Interviewer: The target is a MATH domain-containing protein from Camelineae, possibly just one domain of it: MSKIVESKSTLSYPSTSHFGDFDTDETVNINGFWICRSQLGQAKLIFKEHPETASNFCLKSFFAKETYLTALLNLIDKMNMLSLQSLSKDDLKEVDNTILDLEAAGFKLDWLKKKFEEIRVIVKKAQDREARMRELDRKIRKKMHELVVLEDKMKKEQLEAKSEELGYYYDFFI

The starting design is a 76-residue minibinder: MSEEKREKAREIFEEAKRELREAGEIEDPEELYRELRRIALRHLQRLYRAVGASGFFEVAEEVFEEADELLAEILS

Backbone model:
């Protein structure tokens, strides 16, 4: 087990785990996993709030811990970004499949699945609202077209009535 | 996975292997392991960005096997 090299306080918990420059990042060990320092804040939060996450991690490959934790941290970043935007059906399926892969590796992710289900509910409500708005827009356009048609018919009748009146007038006097 | 992404993944992986082999010349065991970890983590992030989550797991088994083989060679 290696100690965290940084002696100073890590008070900055960013809204994202990424600060950009992975190429020069120092590595640190947390909970038996080696990670980039740029992801330490997010990893600390996960292990603090959800200490069971890696308790049954079972892959034996030399780099398996690093590979799968990297994927988990990146998935969480993706979920955070997507919660601010509409998710497509393909995005939702990709997240589902990624969680299954991570669980197969031994991560306990019930907490993440609950969070993802909350996101799914939000996305469905937004999609349902969009569908209702599109249907209303279609109906409004249809009614506006029908109104224009009726207005044109009325104008045509008015013009024909005036022409007929003028025709009778001139016929009586020449 | 698209063929363009598959080619990019291969390129990243070859760069990683080259860097790992170069690091294999480090004599101090503690420094050697530190440098191997740094190189591996850097290129794992590059791979993930290049091919996304589904592409990443699609190639994961090959990455583990080749990394294990190379590390056995370096540490022999």
């Amino acid at each position: 087990m290696s100690k965290i090299v940084e002696s100073k306080s890590t008070l900055s918990y960013p809204s994202t785990s990424h600060f950009g420059d992975f190429d020069t990042d120092e590595t640190v060990n947390i909970n038996g996993f080696w990670i980039c320092r740029s992801q330490l804040g997010q990893a600390k939060l996960i292990f603090k709030e959800h200490p069971e996450t890696a308790s049954n991690f079972c892959l034996k490959s030399f780099f398996a811990k690093e590979t799968y934790l990297t994927a988990l941290l990146n998935l969480i970043d993706k979920m955070n970004m997507l919660s601010l935007q509409s998710l497509s059906k393909d995005d939702l399926k990709e997240v589902d499949n990624t969680i299954l892969d991570l669980e197969a590796a031994g991560f306990k992710l019930d907490w993440l699945k609950k969070k993802f289900e909350e996101i799914r509910v939000i996305v469905k409500k937004a999609q349902d609202r969009e569908a209702r708005m599109r249907e209303l827009d279609r109906k409004i356009r249809k009614k506006m077209h029908e109104l224009v048609v009726l207005e044109d018919k009325m104008k045509k009748e008015q013009l024909e009535a005036k022409s007929e009146e003028l025709g009778y007038y001139y016929d009586f006097f020449i | 996975m698209s063929e363009e992404k598959r080619e990019k993944a291969r390129e990243i992986f070859e760069e990683a292997k080259r860097e790992l082999r170069e690091a294999g010349e480090i004599e101090d065991p503690e420094e050697l392991y530190r440098e191997l970890r740094r190189i591996a983590l850097r290129h794992l992030q590059r791979l993930y960005r290049a091919v996304g989550a589904s592409g990443f797991f699609e190639v994961a088994e090959e990455v583990f096997e080749e990394a294990d083989e190379l590390l056995a060679e370096i540490l022999s």

Where do they meet?

Designer: The binder's second and third helices cover a largely helical site, including target Glu66, Thr67, Tyr68 and Ala71, bordered by a loop carrying Ser61, Phe62 and Phe63 and a strand carrying Trp34. All structures and changes in binding here are computed, not measured.

Interviewer: Is Arg37Ile an upgrade over the starting design?

Designer: No, it's a predicted downgrade. Arg37, in the binder's second helix, rests against target Trp34. The isoleucine variant cannot be placed reliably; perhaps a short, branched side chain covers that ring poorly.

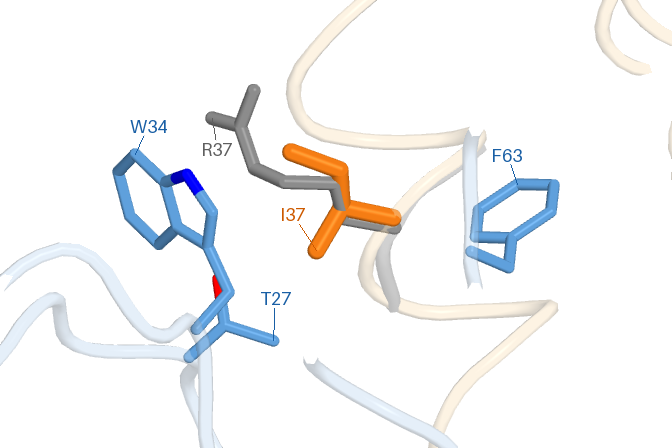
Arg37Ile overlaid on the earlier pose, with the old side chain gray, the new one orange, and target Thr27, Trp34 and Phe63 blue. The close-ups each come from a single predicted structure, whose polar contacts are dashed; the text counts only contacts that most of the models share.

Interviewer: Does Arg49Ala damage the interface?

Designer: No, predicted binding holds. This second-helix arginine only grazes target Gly20 and Phe22, so there seems little to lose. Alanine makes no lasting contact, and binder Ala67 leaves target Phe63. Without a gain, Arg49 stays.

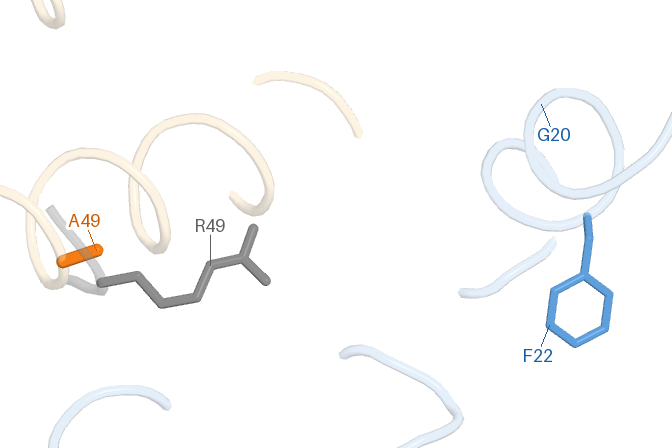
Arg49Ala with target Gly20 and Phe22.

Interviewer: Would Leu36Lys be worth keeping?

Designer: No, modelled binding declines. Leu36, in the second helix, has no stable target contact, and the variant's placement is uncertain, so contacts don't explain the loss.

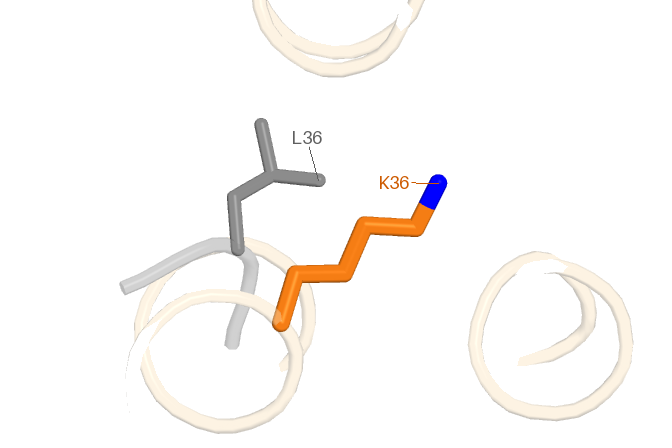
Leu36Lys, with no target residue near enough to draw.

Interviewer: Any binding penalty from Gly52Val?

Designer: Yes, a predicted penalty. Gly52 sits in the loop between the binder's second and third helices, just brushing target Glu94. Valine leaves the binding mode unclear, possibly because the turn needs glycine's backbone freedom.

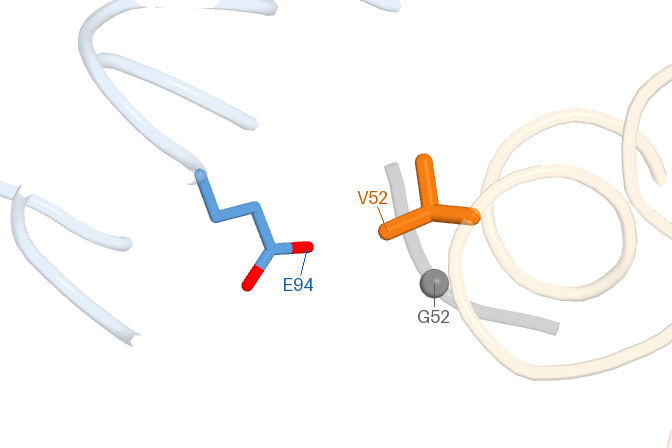
Gly52Val overlaid on the earlier pose, with target Glu94.

Interviewer: Is Arg37Lys an upgrade?

Designer: No, it's a computed downgrade, with no dependable pose. Lysine keeps the positive charge, which suggests that arginine's reach or flat guanidinium group matters beside target Trp34.

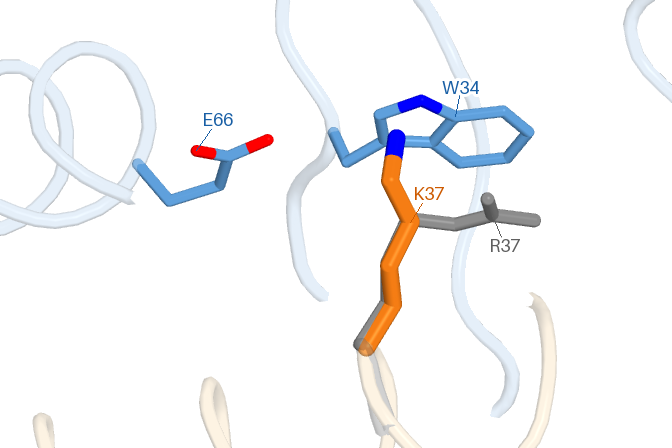
Arg37Lys overlaid on the earlier pose, with target Trp34 and Glu66.

Interviewer: Can you tell me whether Arg49Met harms the interface?

Designer: Yes, binding is expected to suffer. Arginine's light touch on target Gly20 and Phe22 gives way to an uncertain complex. Since alanine is tolerated, losing arginine is unlikely to be the cause, and the contacts offer no other.

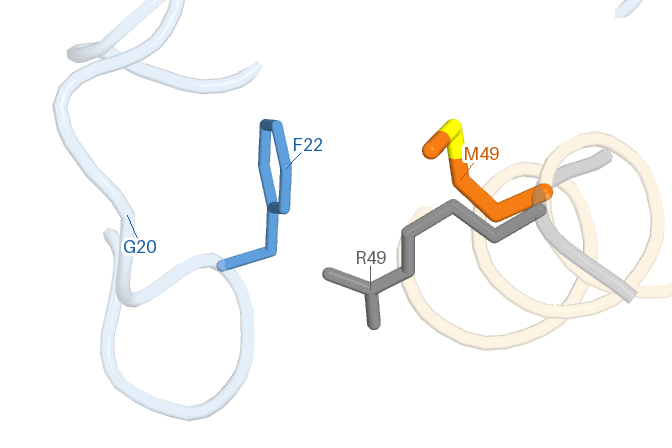
Arg49Met overlaid on the earlier pose, with target Gly20 and Phe22.

Interviewer: If Leu41Pro were adopted, would it be worth keeping?

Designer: Yes, predicted binding improves, and this becomes the working design. Proline keeps leucine's contacts with target Thr27, Ile35 and Glu66 and adds Trp34. Binder Arg37 gains a salt bridge to target Glu66, while binder Leu36 and Arg42 reach target Phe62 and Asp25, respectively. Binder Phe57 loses target Leu102. Proline usually disrupts helices, but here its compact ring may let the second helix settle closer.

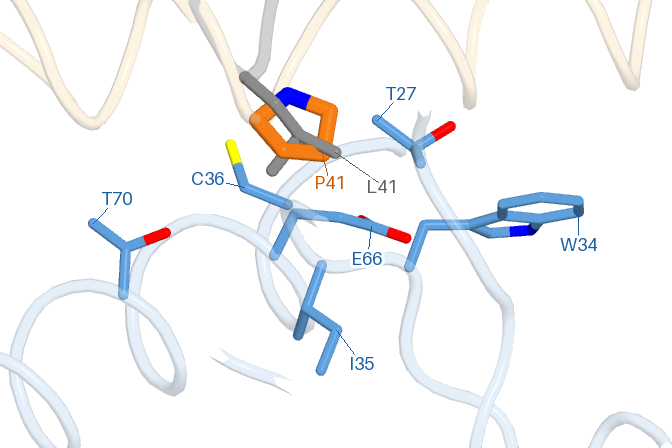
Leu41Pro with target Thr27, Trp34, Ile35 and Glu66.

Interviewer: Any penalty from Ala40Val?

Designer: Yes, a large one in the prediction. Binder Ala40, next to the new proline, lies against target Phe63. Valine yields no trustworthy arrangement, suggesting too little room for its extra methyl groups.

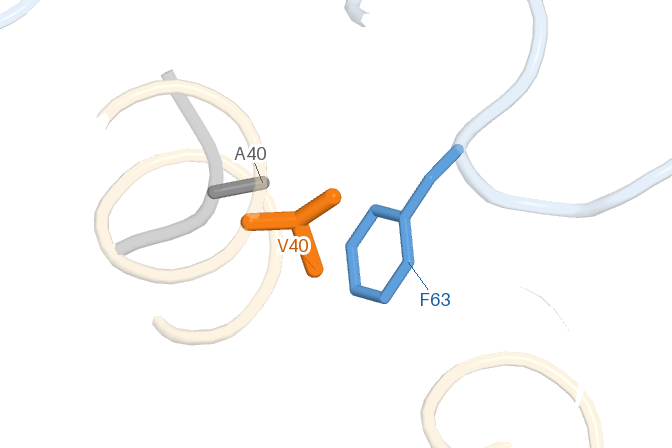
Ala40Val overlaid on the earlier pose, with target Phe63.

Interviewer: Is Phe64Asn an upgrade over the working design?

Designer: Yes, a large predicted upgrade, and it is carried forward. In the third helix, phenylalanine touches target Ser61, Phe63, Ala64, Thr67 and Tyr68. Asparagine covers less but hydrogen-bonds to target Ser61 and Thr67. Binder Phe57 also gains target Thr98 and Leu102, and binder Ala60 meets target Tyr68. A small amide probably suits those hydroxyl-bearing neighbours and lets the helix seat better.

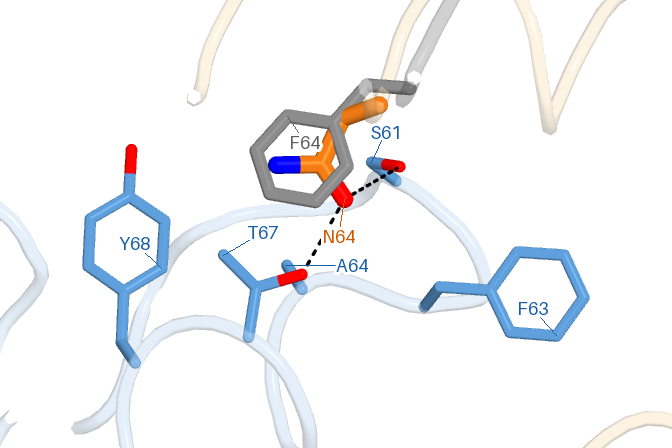
Phe64Asn with target Ser61, Phe63, Ala64, Thr67 and Tyr68.

Interviewer: Does Phe56Leu damage the interface?

Designer: Yes, modelled binding suffers badly. Phe56, in the third helix, presses against target Thr67 and Ala71. With leucine the pose is doubtful, so hydrophobicity without the broad ring seems insufficient.

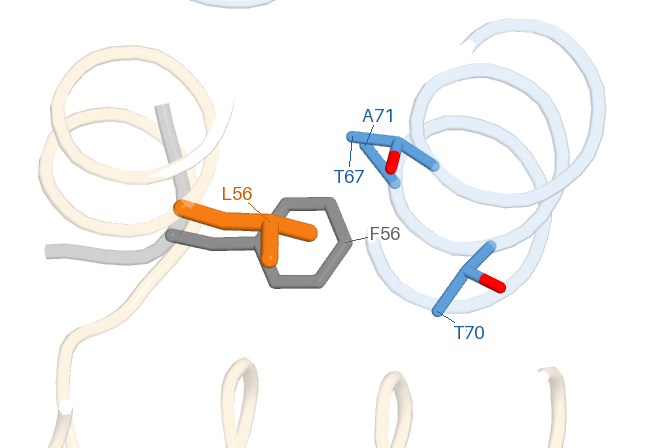
Phe56Leu with target Thr67, Thr70 and Ala71.

Interviewer: Would Arg37Asn be worth adopting?

Designer: No, predicted binding declines sharply. Arginine now touches target Trp34 and Phe62, hydrogen-bonds to the Phe62 backbone and pairs with Glu66. Of these, asparagine keeps only Trp34, presumably lacking the reach and charge. Its new backbone hydrogen bond to target Thr27 doesn't compensate, nor does a bond from binder Tyr33 to target Trp34.

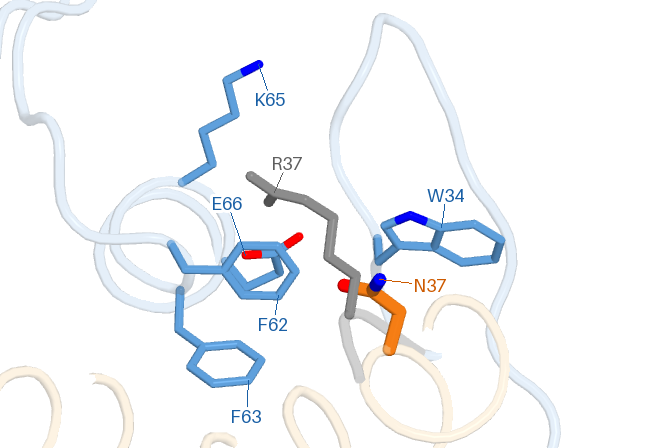
Arg37Asn with target Trp34, Phe62 and Glu66.

Interviewer: Any binding cost from Leu44Gln?

Designer: Yes, a heavy computed cost. This second-helix leucine lies against target Glu66, Thr67 and Thr70. Glutamine retains them and adds hydrogen bonds to target Thr67 and the Phe63 backbone, but binder Arg37 loses its salt bridge and its bond to the target backbone. The new bonds may not repay that loss and the burial of a polar group.

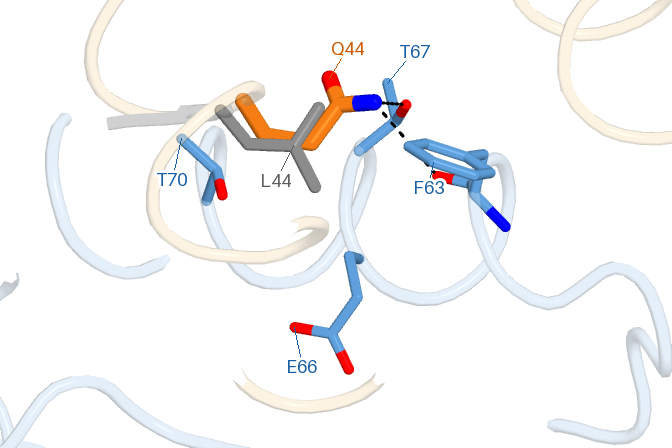
Leu44Gln with target Phe63, Glu66, Thr67 and Thr70.

Interviewer: Is Phe56Gly a step up?

Designer: No, it's predicted to be a long step down. Glycine removes the ring covering target Thr67 and Ala71, and no convincing pose emerges. As with leucine, that surface probably goes underfilled; glycine may also loosen the helix.

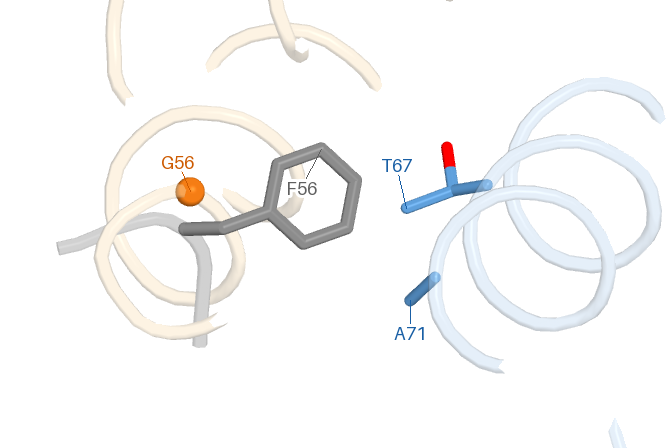
Phe56Gly with target Thr67 and Ala71.

Interviewer: Does Tyr33Glu hurt the interface?

Designer: No, it is expected to benefit binding, and it joins the working design. Both side chains touch target Phe62 from the second helix, and no other contact changes, so the contacts leave this gain unexplained.

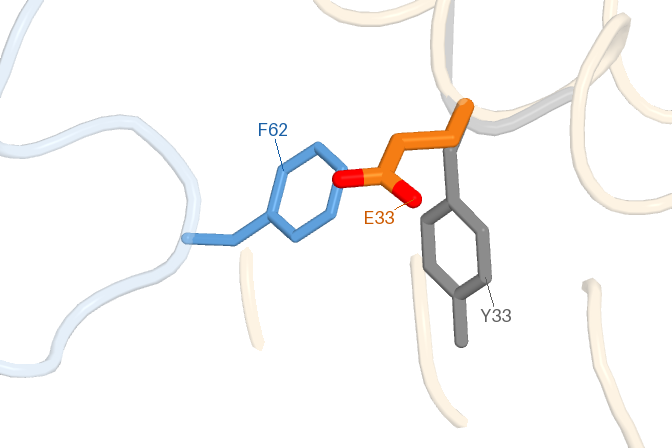
Tyr33Glu with target Phe62.

Interviewer: Would Arg37Met be worth keeping?

Designer: No, computed binding falls steeply. Methionine still touches target Trp34 and Phe62, and its backbone bonds to target Thr27, but arginine's salt bridge and hydrogen bond disappear. Binder Glu33 and Leu36 also lose their hold on the target loop. Length apparently cannot replace the guanidinium group.

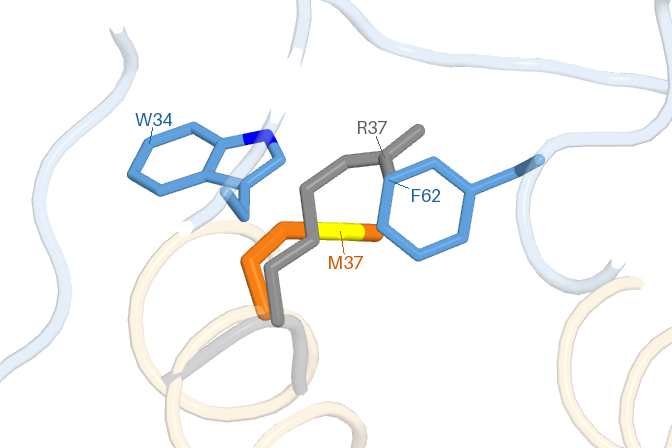
Arg37Met with target Trp34 and Phe62, the old binder overlaid on the new pose.

Interviewer: Any penalty from Asp68Met?

Designer: Yes, a large predicted penalty. Asp68, in the binder's third helix, hydrogen-bonds to target Ser61 and the Phe62 backbone. Methionine merely leans on Phe62, and binder Arg37 loses its grip on that residue. The carboxylate probably anchors the binder to this loop.

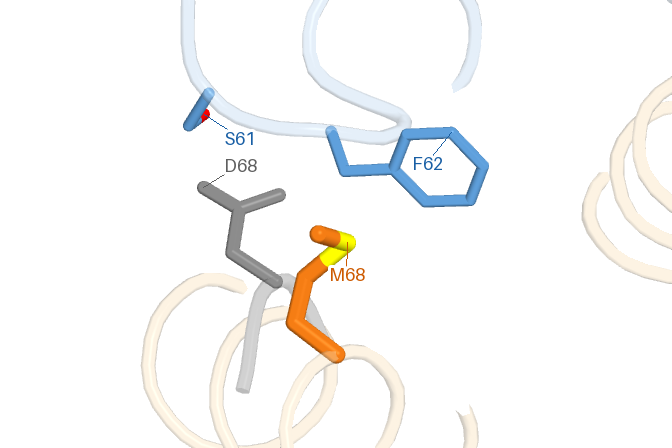
Asp68Met with target Ser61 and Phe62.

Interviewer: Is Phe57Ile an upgrade?

Designer: No, it's a sideways move in the prediction, so Phe57 stays. From the third helix, its ring reaches target Tyr68, Ala71, Thr98, Asp101 and Leu102; isoleucine keeps only Tyr68 and Asp101. A new hydrogen bond from binder Ser54 to target Glu94, and contact between binder Phe56 and target Thr70, may offset the loss.

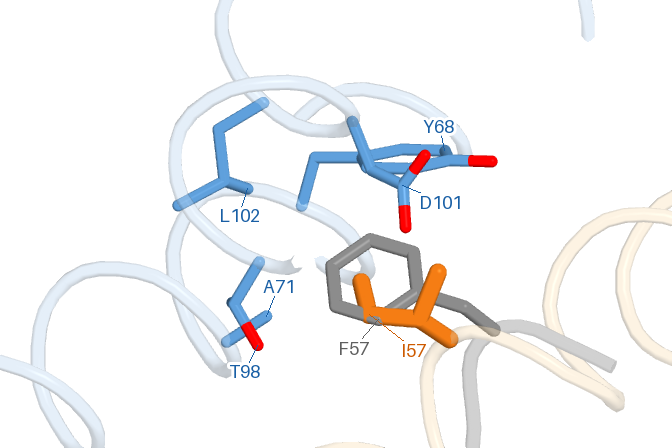
Phe57Ile with target Tyr68, Ala71, Thr98, Asp101 and Leu102.

Interviewer: Which design comes out best overall?

Designer: The one carrying Leu41Pro, Phe64Asn and Tyr33Glu, which has a confidently modelled interface and is predicted to bind far better than the start: MSEEKREKAREIFEEAKRELREAGEIEDPEELERELRRIAPRHLQRLYRAVGASGFFEVAEEVNEEADELLAEILS

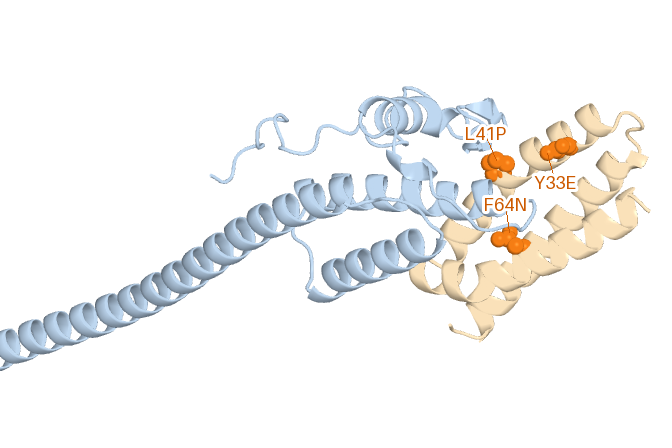
The final complex, with the target pale blue, the binder pale orange and the side chains that differ from the start as orange spheres.

Interviewer: What does this target want from a binder?

Designer: Around the target's Ser61 loop and the adjoining helix, the predictions favor specific polar partners: binder Asn64 and Asp68 for hydrogen bonds, and Arg37 to link target Trp34, Phe62 and Glu66. Along that helix they favor nonpolar cover from binder Leu44 and aromatic Phe56. They also prefer compact residues at binder positions 40 and 41, alanine and proline, along with glycine at 52 and, for unclear reasons, glutamate at 33.

Binder position 57 tolerates isoleucine, and 49 tolerates alanine but not methionine. The predictions argue against replacing Arg37, enlarging Ala40, shrinking Phe56, or placing lysine at 36, glutamine at 44 or methionine at 68.